The starting design was a nanobody that met its target with all three CDR loops and a little of its framework. The target was MORN repeat-containing protein 2, isoform X4, from Eumetazoa, possibly just one domain of it.

Target sequence: MLPAMAGHDVFKVSFVFPNKDKYDGECTRTPDGVLERNGNGVHTTPNGITYKGNWKNDKMNGLGRLEHPSGAVYEGEFKDNMFHGTGTYTFPNGAKYIGNFNENKRPGTQTFLH

Starting nanobody: QVQLVETGGGLVQAGGSLRLSCAASGNLSGINLLGWYRQAPGKQRELVAAILPNGATDYADSVQGRFTISRDNAKNAVYLQMNSLTPEDTAVYFCNAQSMGLGPDSSDDEYWGQGTQVTVSS

Predicted structure:
Amino acid sequence: MLPAMAGHDVFKVSFVFPNKDKYDGECTRTPDGVLERNGNGVHTTPNGITYKGNWKNDKMNGLGRLEHPSGAVYEGEFKDNMFHGTGTYTFPNGAKYIGNFNENKRPGTQTFLH
Amino acid sequence: QVQLVETGGGLVQAGGSLRLSCAASGNLSGINLLGWYRQAPGKQRELVAAILPNGATDYADSVQGRFTISRDNAKNAVYLQMNSLTPEDTAVYFCNAQSMGLGPDSSDDEYWGQGTQVTVSS
């Protein structure tokens, strides 16, 4: 039995989740046999949220574009499902903010942890 | 999961001011946009003001310079200070929160308050 191609630890899938989300893109298999989104892929929800970009260990990580049905769009860096680094946020009315996102954190929340 | 409750609406004369408040409760992790929308009779709901977690804001052109959105993260509250009000600002104002969670356990991506009426008389 060959592994899923020598030199290809990543393979492509088209998958529909129980909640009717869909993923079309690259996956890897954990040592326990669990499939994880890893590499480039598109995830869509029934409500119209769409993410196209990089995944790492089942999380949005790297460069990507996330669109919300309200018209809000984030395009830029992600870290572990959060806006991170530099990016462009388009508000529902089309206005844009270009700047730095610190893991999409709320400033006041960090104050309470001290 | 997230509840939003607006207060501060009412009747005010043109040129006056009101301050709307929105208290948020529940699991607020993952919320990445807070804002105010309004809907006048016979019109579509429109974005009035929005604020990102890092403090960046956006305003509708019709309210720029008159309205100010702010947030108090310690109280989980968002505010809309409305100055120089005109009859065209008459509407129901809704607090809104958006989440961008993805995955099999995600069920809600947007939350709305019940709305608060603002009426501006001549």

All structures were computed, and each outcome came from a prediction model's rating of the interface rather than from measurement. Residues are numbered sequentially along each chain, not by an antibody scheme.

CDR1 and CDR2 covered an aromatic patch, with binder L33, A50 and L52 against target Y89 and F91. CDR3 stretched from target H68 across I49 and H43 to F17. Each mutant was compared with its parent, the best design up to that point.

## Mutant 1

L33V/P53N/D58N improved predicted binding. The pose shifted, and the smaller binder V33 lay against target F83 and Y89, where leucine had reached Y89, F91 and P92. Binder N53 left the proline's partners, target N104 and R106, to lie against M82 and hydrogen-bond to the F83 backbone. Binder N58 kept the aspartate's contacts with target F91 and N93.

The unchanged binder N32 also gained hydrogen bonds to the backbone of target N81 and F83. Amide side chains suit exposed backbone, which may explain the gain, though no change was tested alone. All three were carried forward.

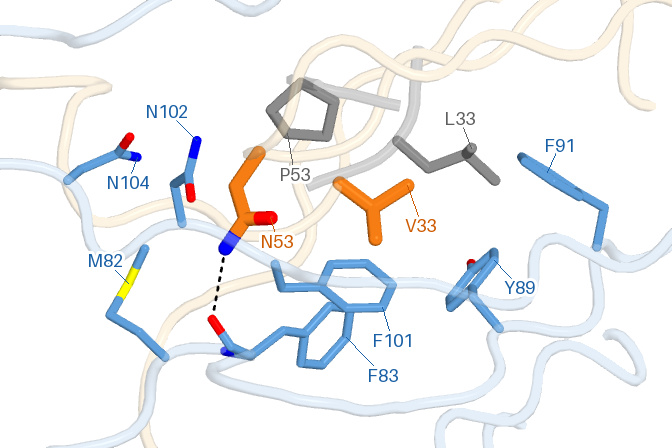
L33V and P53N near target M82, F83, Y89 and F91, with old side chains gray, new ones orange and target residues blue. Here and below, any dashes link polar atoms that lie close in one sampled model; the description keeps to bonds found in a majority of the models.

## Mutant 2

G30D/V33I/D109Y was strongly disfavored by the calculation. Binder I33 kept the valine's partners, and Y109 added a hydrogen bond to target D21 and contact with T45. Binder D30 sat near target D80, so charge repulsion was possible, but the contacts gave no clear explanation.

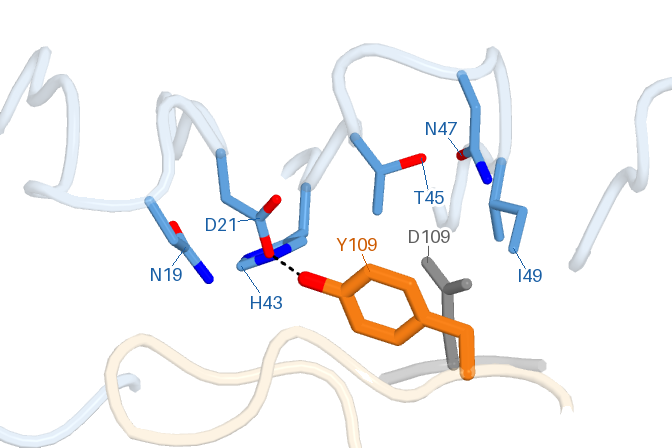
D109Y among target D21, T45 and I49.

## Mutant 3

N54Q/L102D/E110Y reduced predicted binding sharply. The longer Q54 lost the asparagine's hydrogen bond to target Y97. Binder D102 gave up the leucine's contact with target H43 and backbone hydrogen bond to R37, while Y110 stayed against H68 and hydrogen-bonded to S70. The pose moved, and binder N32 lost its bonds to the target backbone, so the damage probably spread beyond the changed sites.

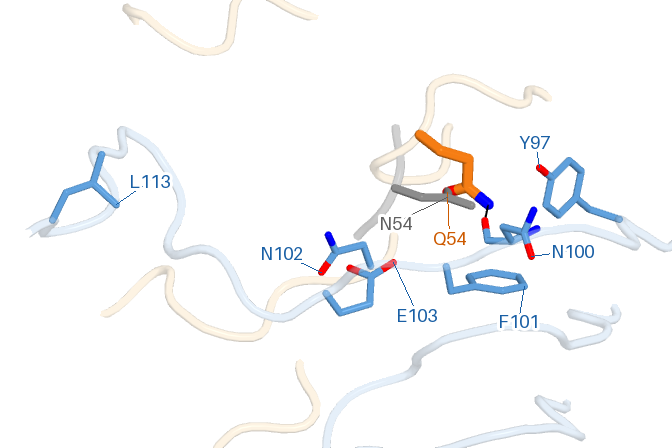
N54Q beside target Y97, N100 and F101.

## Mutant 4

G30S/M100G/E110W was superior by the score. Binder E110 had touched and hydrogen-bonded to target H68, whereas tryptophan spread across H68, S70 and A72. A broad ring suits a surface made of a histidine and small side chains, making it a plausible but unproven source of the gain. Positions 30 and 100 only grazed the target before and after. In the shifted pose, binder Q98 gained a hydrogen bond to target Y89. This mutant became the parent.

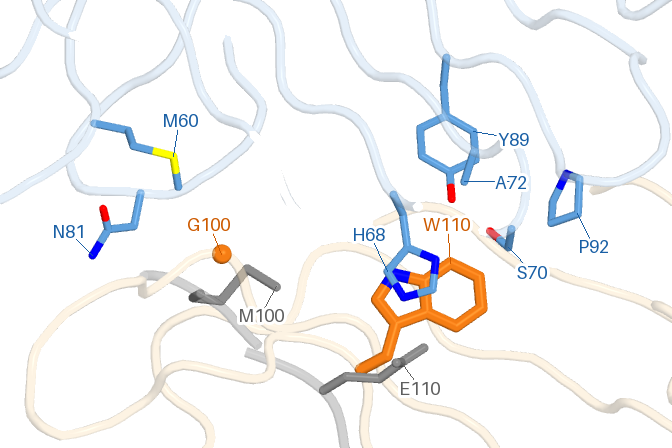
E110W and M100G with target H68, S70, A72, M60 and N81.

## Mutant 5

With L52H/N54M/G103H, predicted binding fell steeply. The model could not place this nanobody reliably, so only the old contacts were informative. Binder L52 had nestled among target Y89, F91, Y97 and F101, N54 had hydrogen-bonded to Y97 and the N100 backbone, and G103 had bonded to N19. Histidine is more polar than leucine, and methionine cannot replace an amide's hydrogen bonds, so either substitution could have disturbed the aromatic patch.

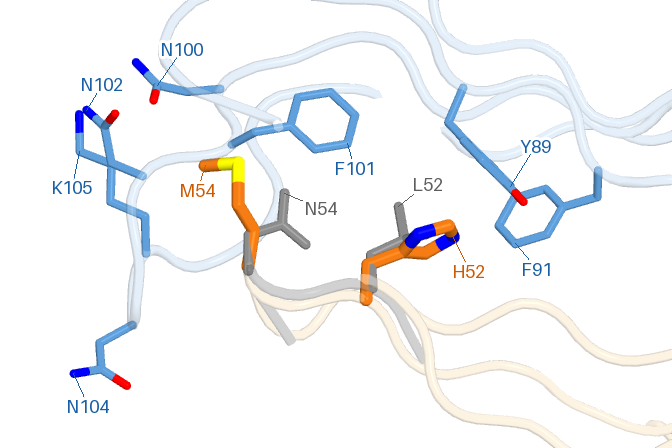
N54M and L52H laid onto the parent's pose, near target Y89, F91, N100 and F101.

## Mutant 6

V33Y/G101Q/D109E was far inferior by the score. Binder Y33 reached target F91 as well as Y89, while binder L52 lost contact with Y97. Binder Q101 remained at the edge of target N81, and E109 settled against I49, which aspartate had only brushed. The tyrosine may have crowded CDR2, though its effect was not isolated.

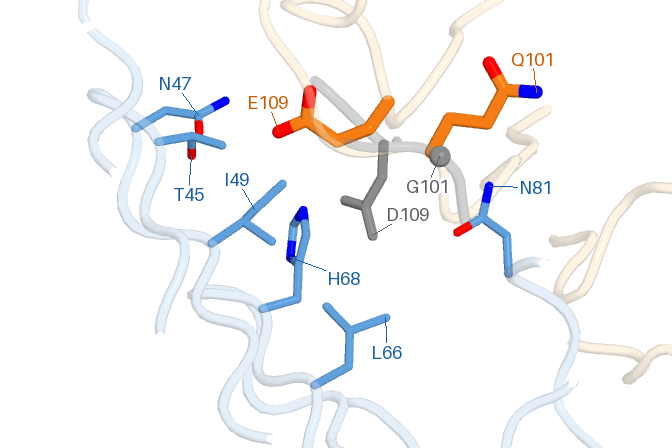
D109E and G101Q with target I49, L66, H68 and N81.

## Mutant 7

N58Q/G103R/S107N left predicted binding essentially unchanged. Binder Q58 retained target F91 and added A95, and position 107 stayed peripheral. Binder R103 lost the glycine's backbone hydrogen bond to target N19, but binder S106 formed one instead. Small gains and losses may have cancelled, and the parent was kept.

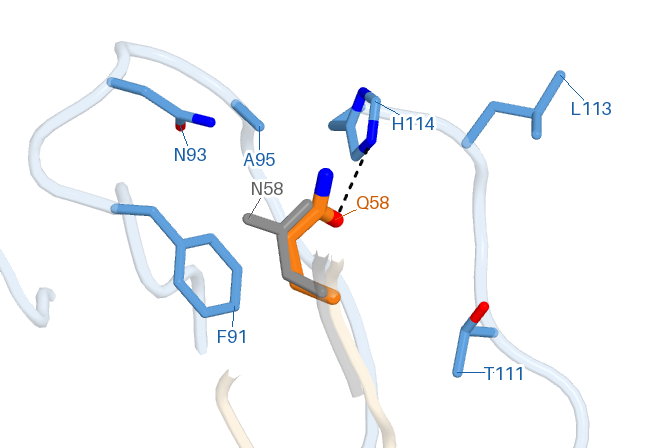
N58Q near target F91, N93 and A95.

## Mutant 8

The calculation heavily disfavored N32L/P104M/W110T. Binder L32 still touched target M82 and F83 but could not supply the asparagine's hydrogen bonds to the backbone. Binder M104 lost the proline's contact with target F17 and its backbone bond to N19, and T110 scarcely reached H68. With separate parts of the interface weakened together, no single loss could be blamed.

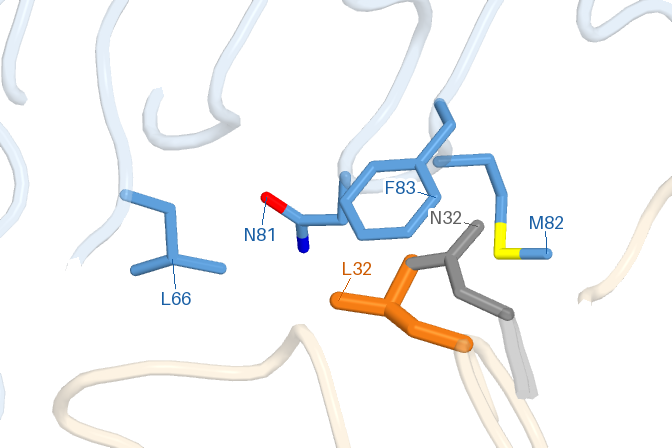
N32L beside target N81, M82 and F83.

## Mutant 9

G103L on its own reduced predicted binding. The glycine's backbone hydrogen bond to target N19 disappeared, and leucine made only glancing contact with N19 and D21. Binder S106 again picked up a bond to N19. A hydrophobic side chain probably offered little in this polar spot to make up for displacing the backbone.

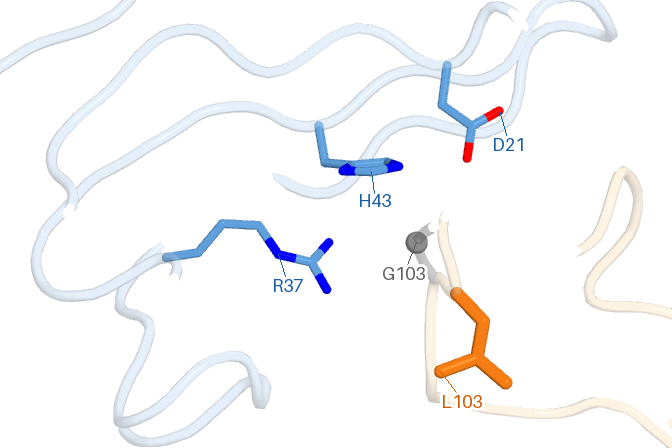
G103L near target D21, R37 and H43.

## Mutant 10

For N58K/G100L/D108I, predicted binding was about level with the parent. Binder K58 kept contact with target F91. Where glycine had hardly touched, L100 filled a largely hydrophobic site lined by target M60, L66, F78 and F83. Binder I108, replacing a loosely placed aspartate, met target T45, I49 and M60.

However, the pose shifted. Binder L102 lost target R37 and I49, and P104 lost F17, which may have offset the new packing. The changes were not retained.

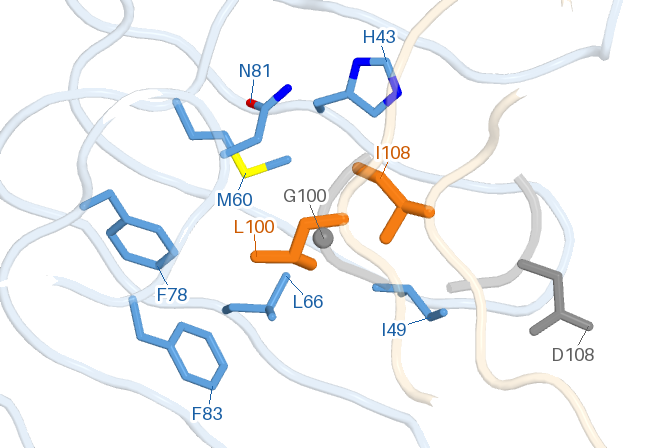
D108I and G100L with target I49, M60, L66, F78 and F83, the old binder laid onto the new pose.

## Mutant 11

N58Y/Q98I/G100Q was inferior by the score. Binder Y58 extended from target F91 to A95 and F112 and hydrogen-bonded to N93, while Q100, like glycine, barely engaged. Isoleucine at 98 could not make the glutamine's hydrogen bond to target Y89, the most visible candidate for the decline.

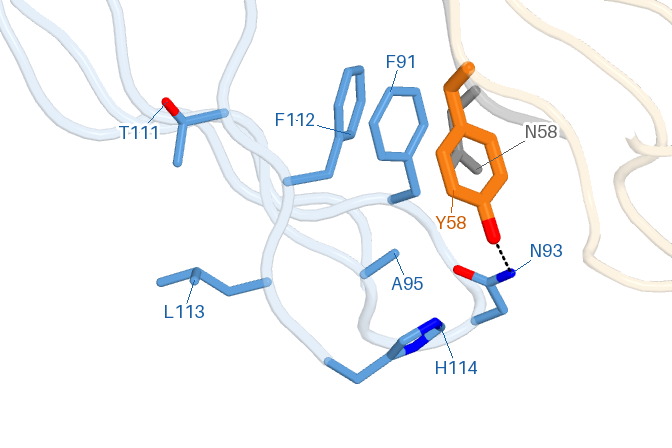
N58Y among target F91, N93, A95 and F112.

## Mutant 12

G100L/D108T/W110E lowered predicted binding greatly. Binder L100 filled the same site as in mutant 10, and T108 made no lasting contact. Binder E110 hydrogen-bonded to target H68 but surrendered the tryptophan's coverage of H68, S70 and A72. Because L100 had been tolerated in a mutant that kept W110, losing the ring was a likely cause, although positions 58 and 108 also differed.

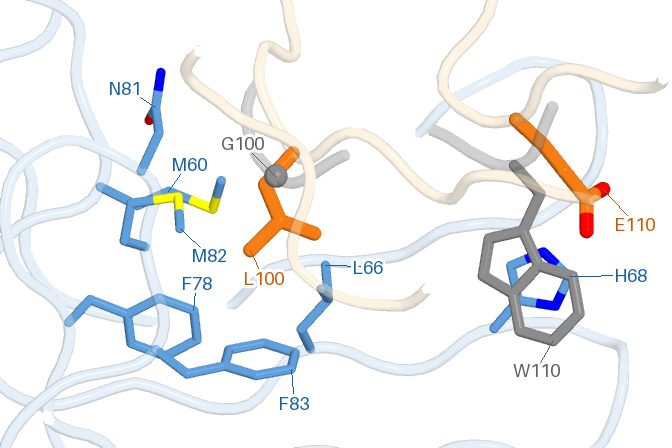
G100L and W110E with target M60, L66, H68, F78 and F83.

## Mutant 13

V33I/G103H/P104Y was disfavored by a wide margin in the calculation. Binder I33 added target F83, Y104 preserved the proline's contacts with F17 and N19, and H103 lost the backbone bond to N19. CDR2 also loosened, with binder L52, N53 and N54 losing interactions with target Y89, F83 and Y97, respectively. Extra bulk at 33 may have disturbed that neighboring loop.

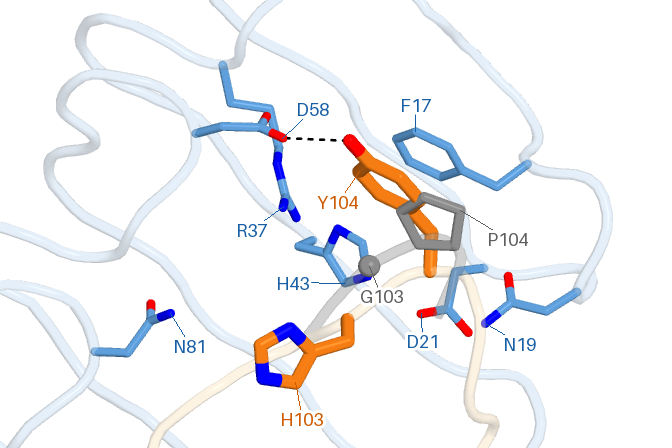
P104Y and G103H near target F17, N19 and D21.

## Mutant 14

A56H made no appreciable difference to predicted binding. Binder A56 had rested against target Y97, and histidine reached F91 too. The position evidently had room for a ring but gained little from it, so alanine stayed.

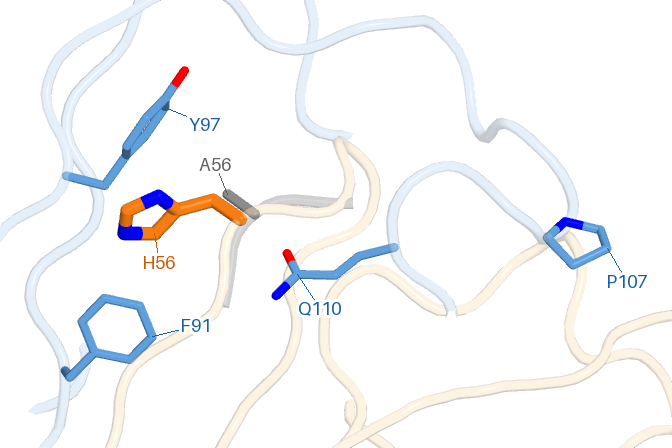
A56H beside target F91 and Y97.

## Mutant 15

By the score, L102R/D108F/W110Y was markedly inferior. Binder R102 found no stable partner, giving up target H43, I49 and R37, whose positive charge may have repelled it. In a shifted pose, binder F108 spread over target H43, T45, I49 and M60, partly taking the leucine's place. Binder Y110 covered only H68, and P104 left F17. The phenylalanine's new packing did not appear to compensate.

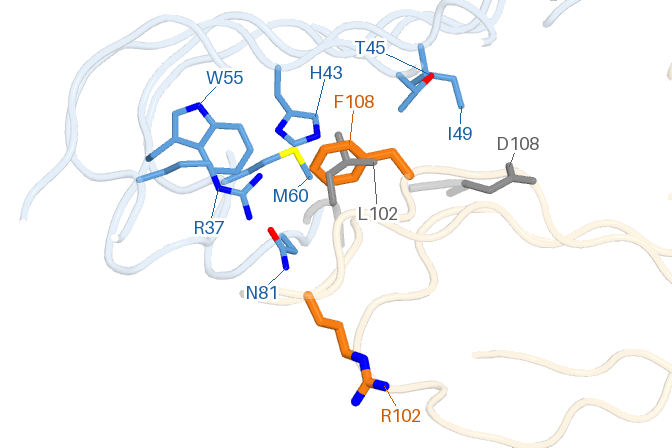
L102R and D108F with target R37, H43, T45, I49 and M60, the old binder laid onto the new pose.

## Mutant 16

The single change L102G was disfavored by the calculation. Contact with target H43 and I49 largely vanished, as did the backbone hydrogen bond to R37. The leucine side chain therefore seemed both to cover nonpolar surface and to position its own backbone, consistent with the mutants carrying aspartate or arginine here.

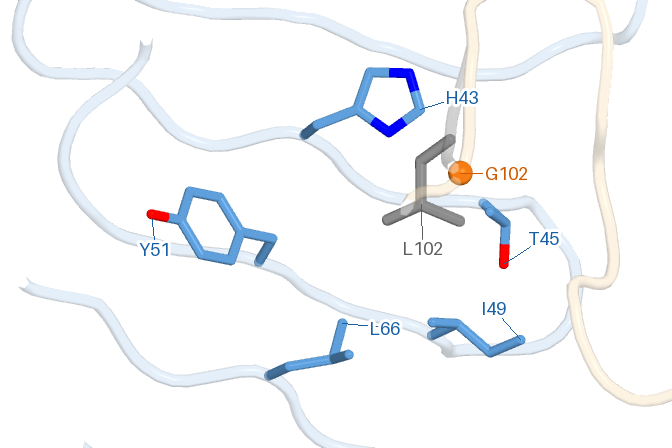
L102G near target H43, T45 and I49.

## Mutant 17

Predicted binding improved with G101Y alone. Tyrosine only skimmed target N81, as glycine had, so direct contact did not explain the result. Elsewhere, binder S106 gained a backbone hydrogen bond to target N19, this time with the G103 bond intact, and D108 bonded to H68. Replacing a flexible glycine may have helped arrange CDR3. The change was carried forward.

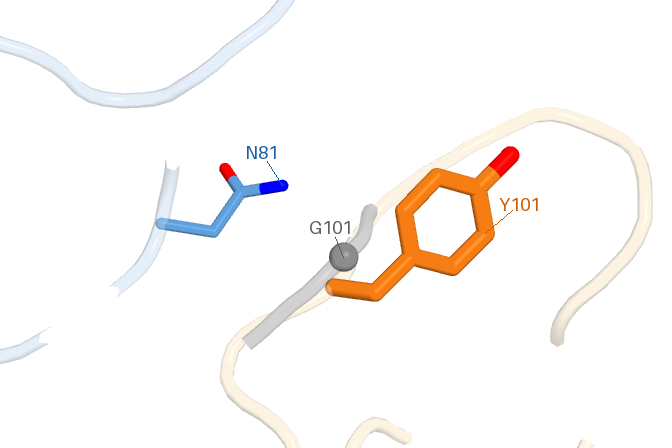
G101Y beside target N81.

## Mutant 18

S29K/I51V/D109E reduced predicted binding. Binder position 29 remained at the fringe of target M82, and 51 stayed off the interface. The longer E109 pressed against target I49 and L66, while neighboring binder D108 lost I49 and its hydrogen bonds to N47 and H68. The glutamate may have displaced a better-placed neighbor, so the parent stood.

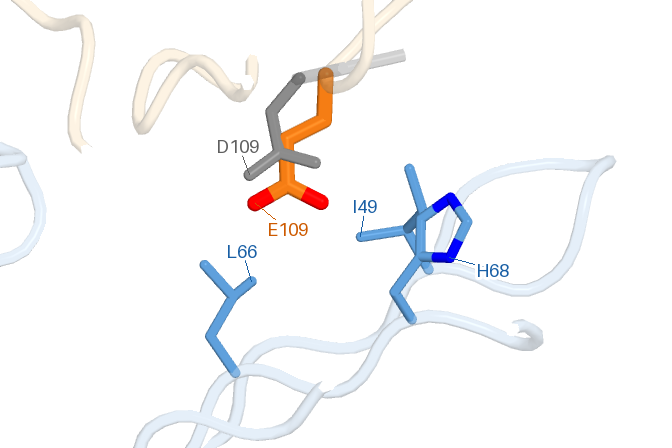
D109E with target I49, L66 and H68.

## The final design

Mutant 17 was the best overall, carrying G30S/L33V/P53N/D58N/M100G/G101Y/E110W. It was far superior to the start by the score, and its interface was predicted with confidence.

Final nanobody: QVQLVETGGGLVQAGGSLRLSCAASGNLSSINVLGWYRQAPGKQRELVAAILNNGATNYADSVQGRFTISRDNAKNAVYLQMNSLTPEDTAVYFCNAQSGYLGPDSSDDWYWGQGTQVTVSS

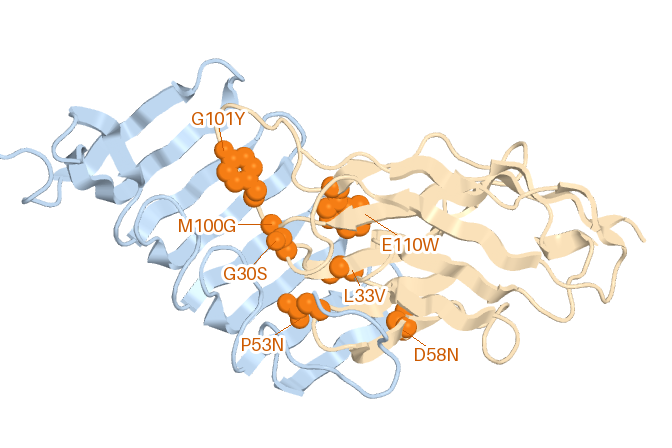
The final complex, with the target pale blue, the binder pale orange and side chains that differ from the start as orange spheres.

## What this target wants

The predictions favored compact hydrophobic side chains against the target's aromatic patch of Y89, F91, Y97 and F101, chiefly binder L52 with V33 beside it. Around these they favored amides: binder N32 and N53 for the target backbone at N81 and F83, N54 for Y97 and N100, and Q98 for Y89. Binder positions 56 and 58 appeared more permissive.

In CDR3, the predictions favored leucine at 102 against target H43 and I49, glycine at 103 near N19, proline at 104 against F17, and tryptophan at 110 across H68, S70 and A72. Tyrosine at 101 seemed to help indirectly, with binder D108 bonding to target N47 and H68. Only the preferences at 101, 102 and 103 were established by single changes.

The calculation disfavored glycine at 102 and leucine at 103. It also disfavored the combinations that put charge at 102, enlarged 33 or 109, shrank W110, or replaced the amides at 32, 54 or 98. Added contacts often brought no predicted gain, especially when existing ones were lost elsewhere.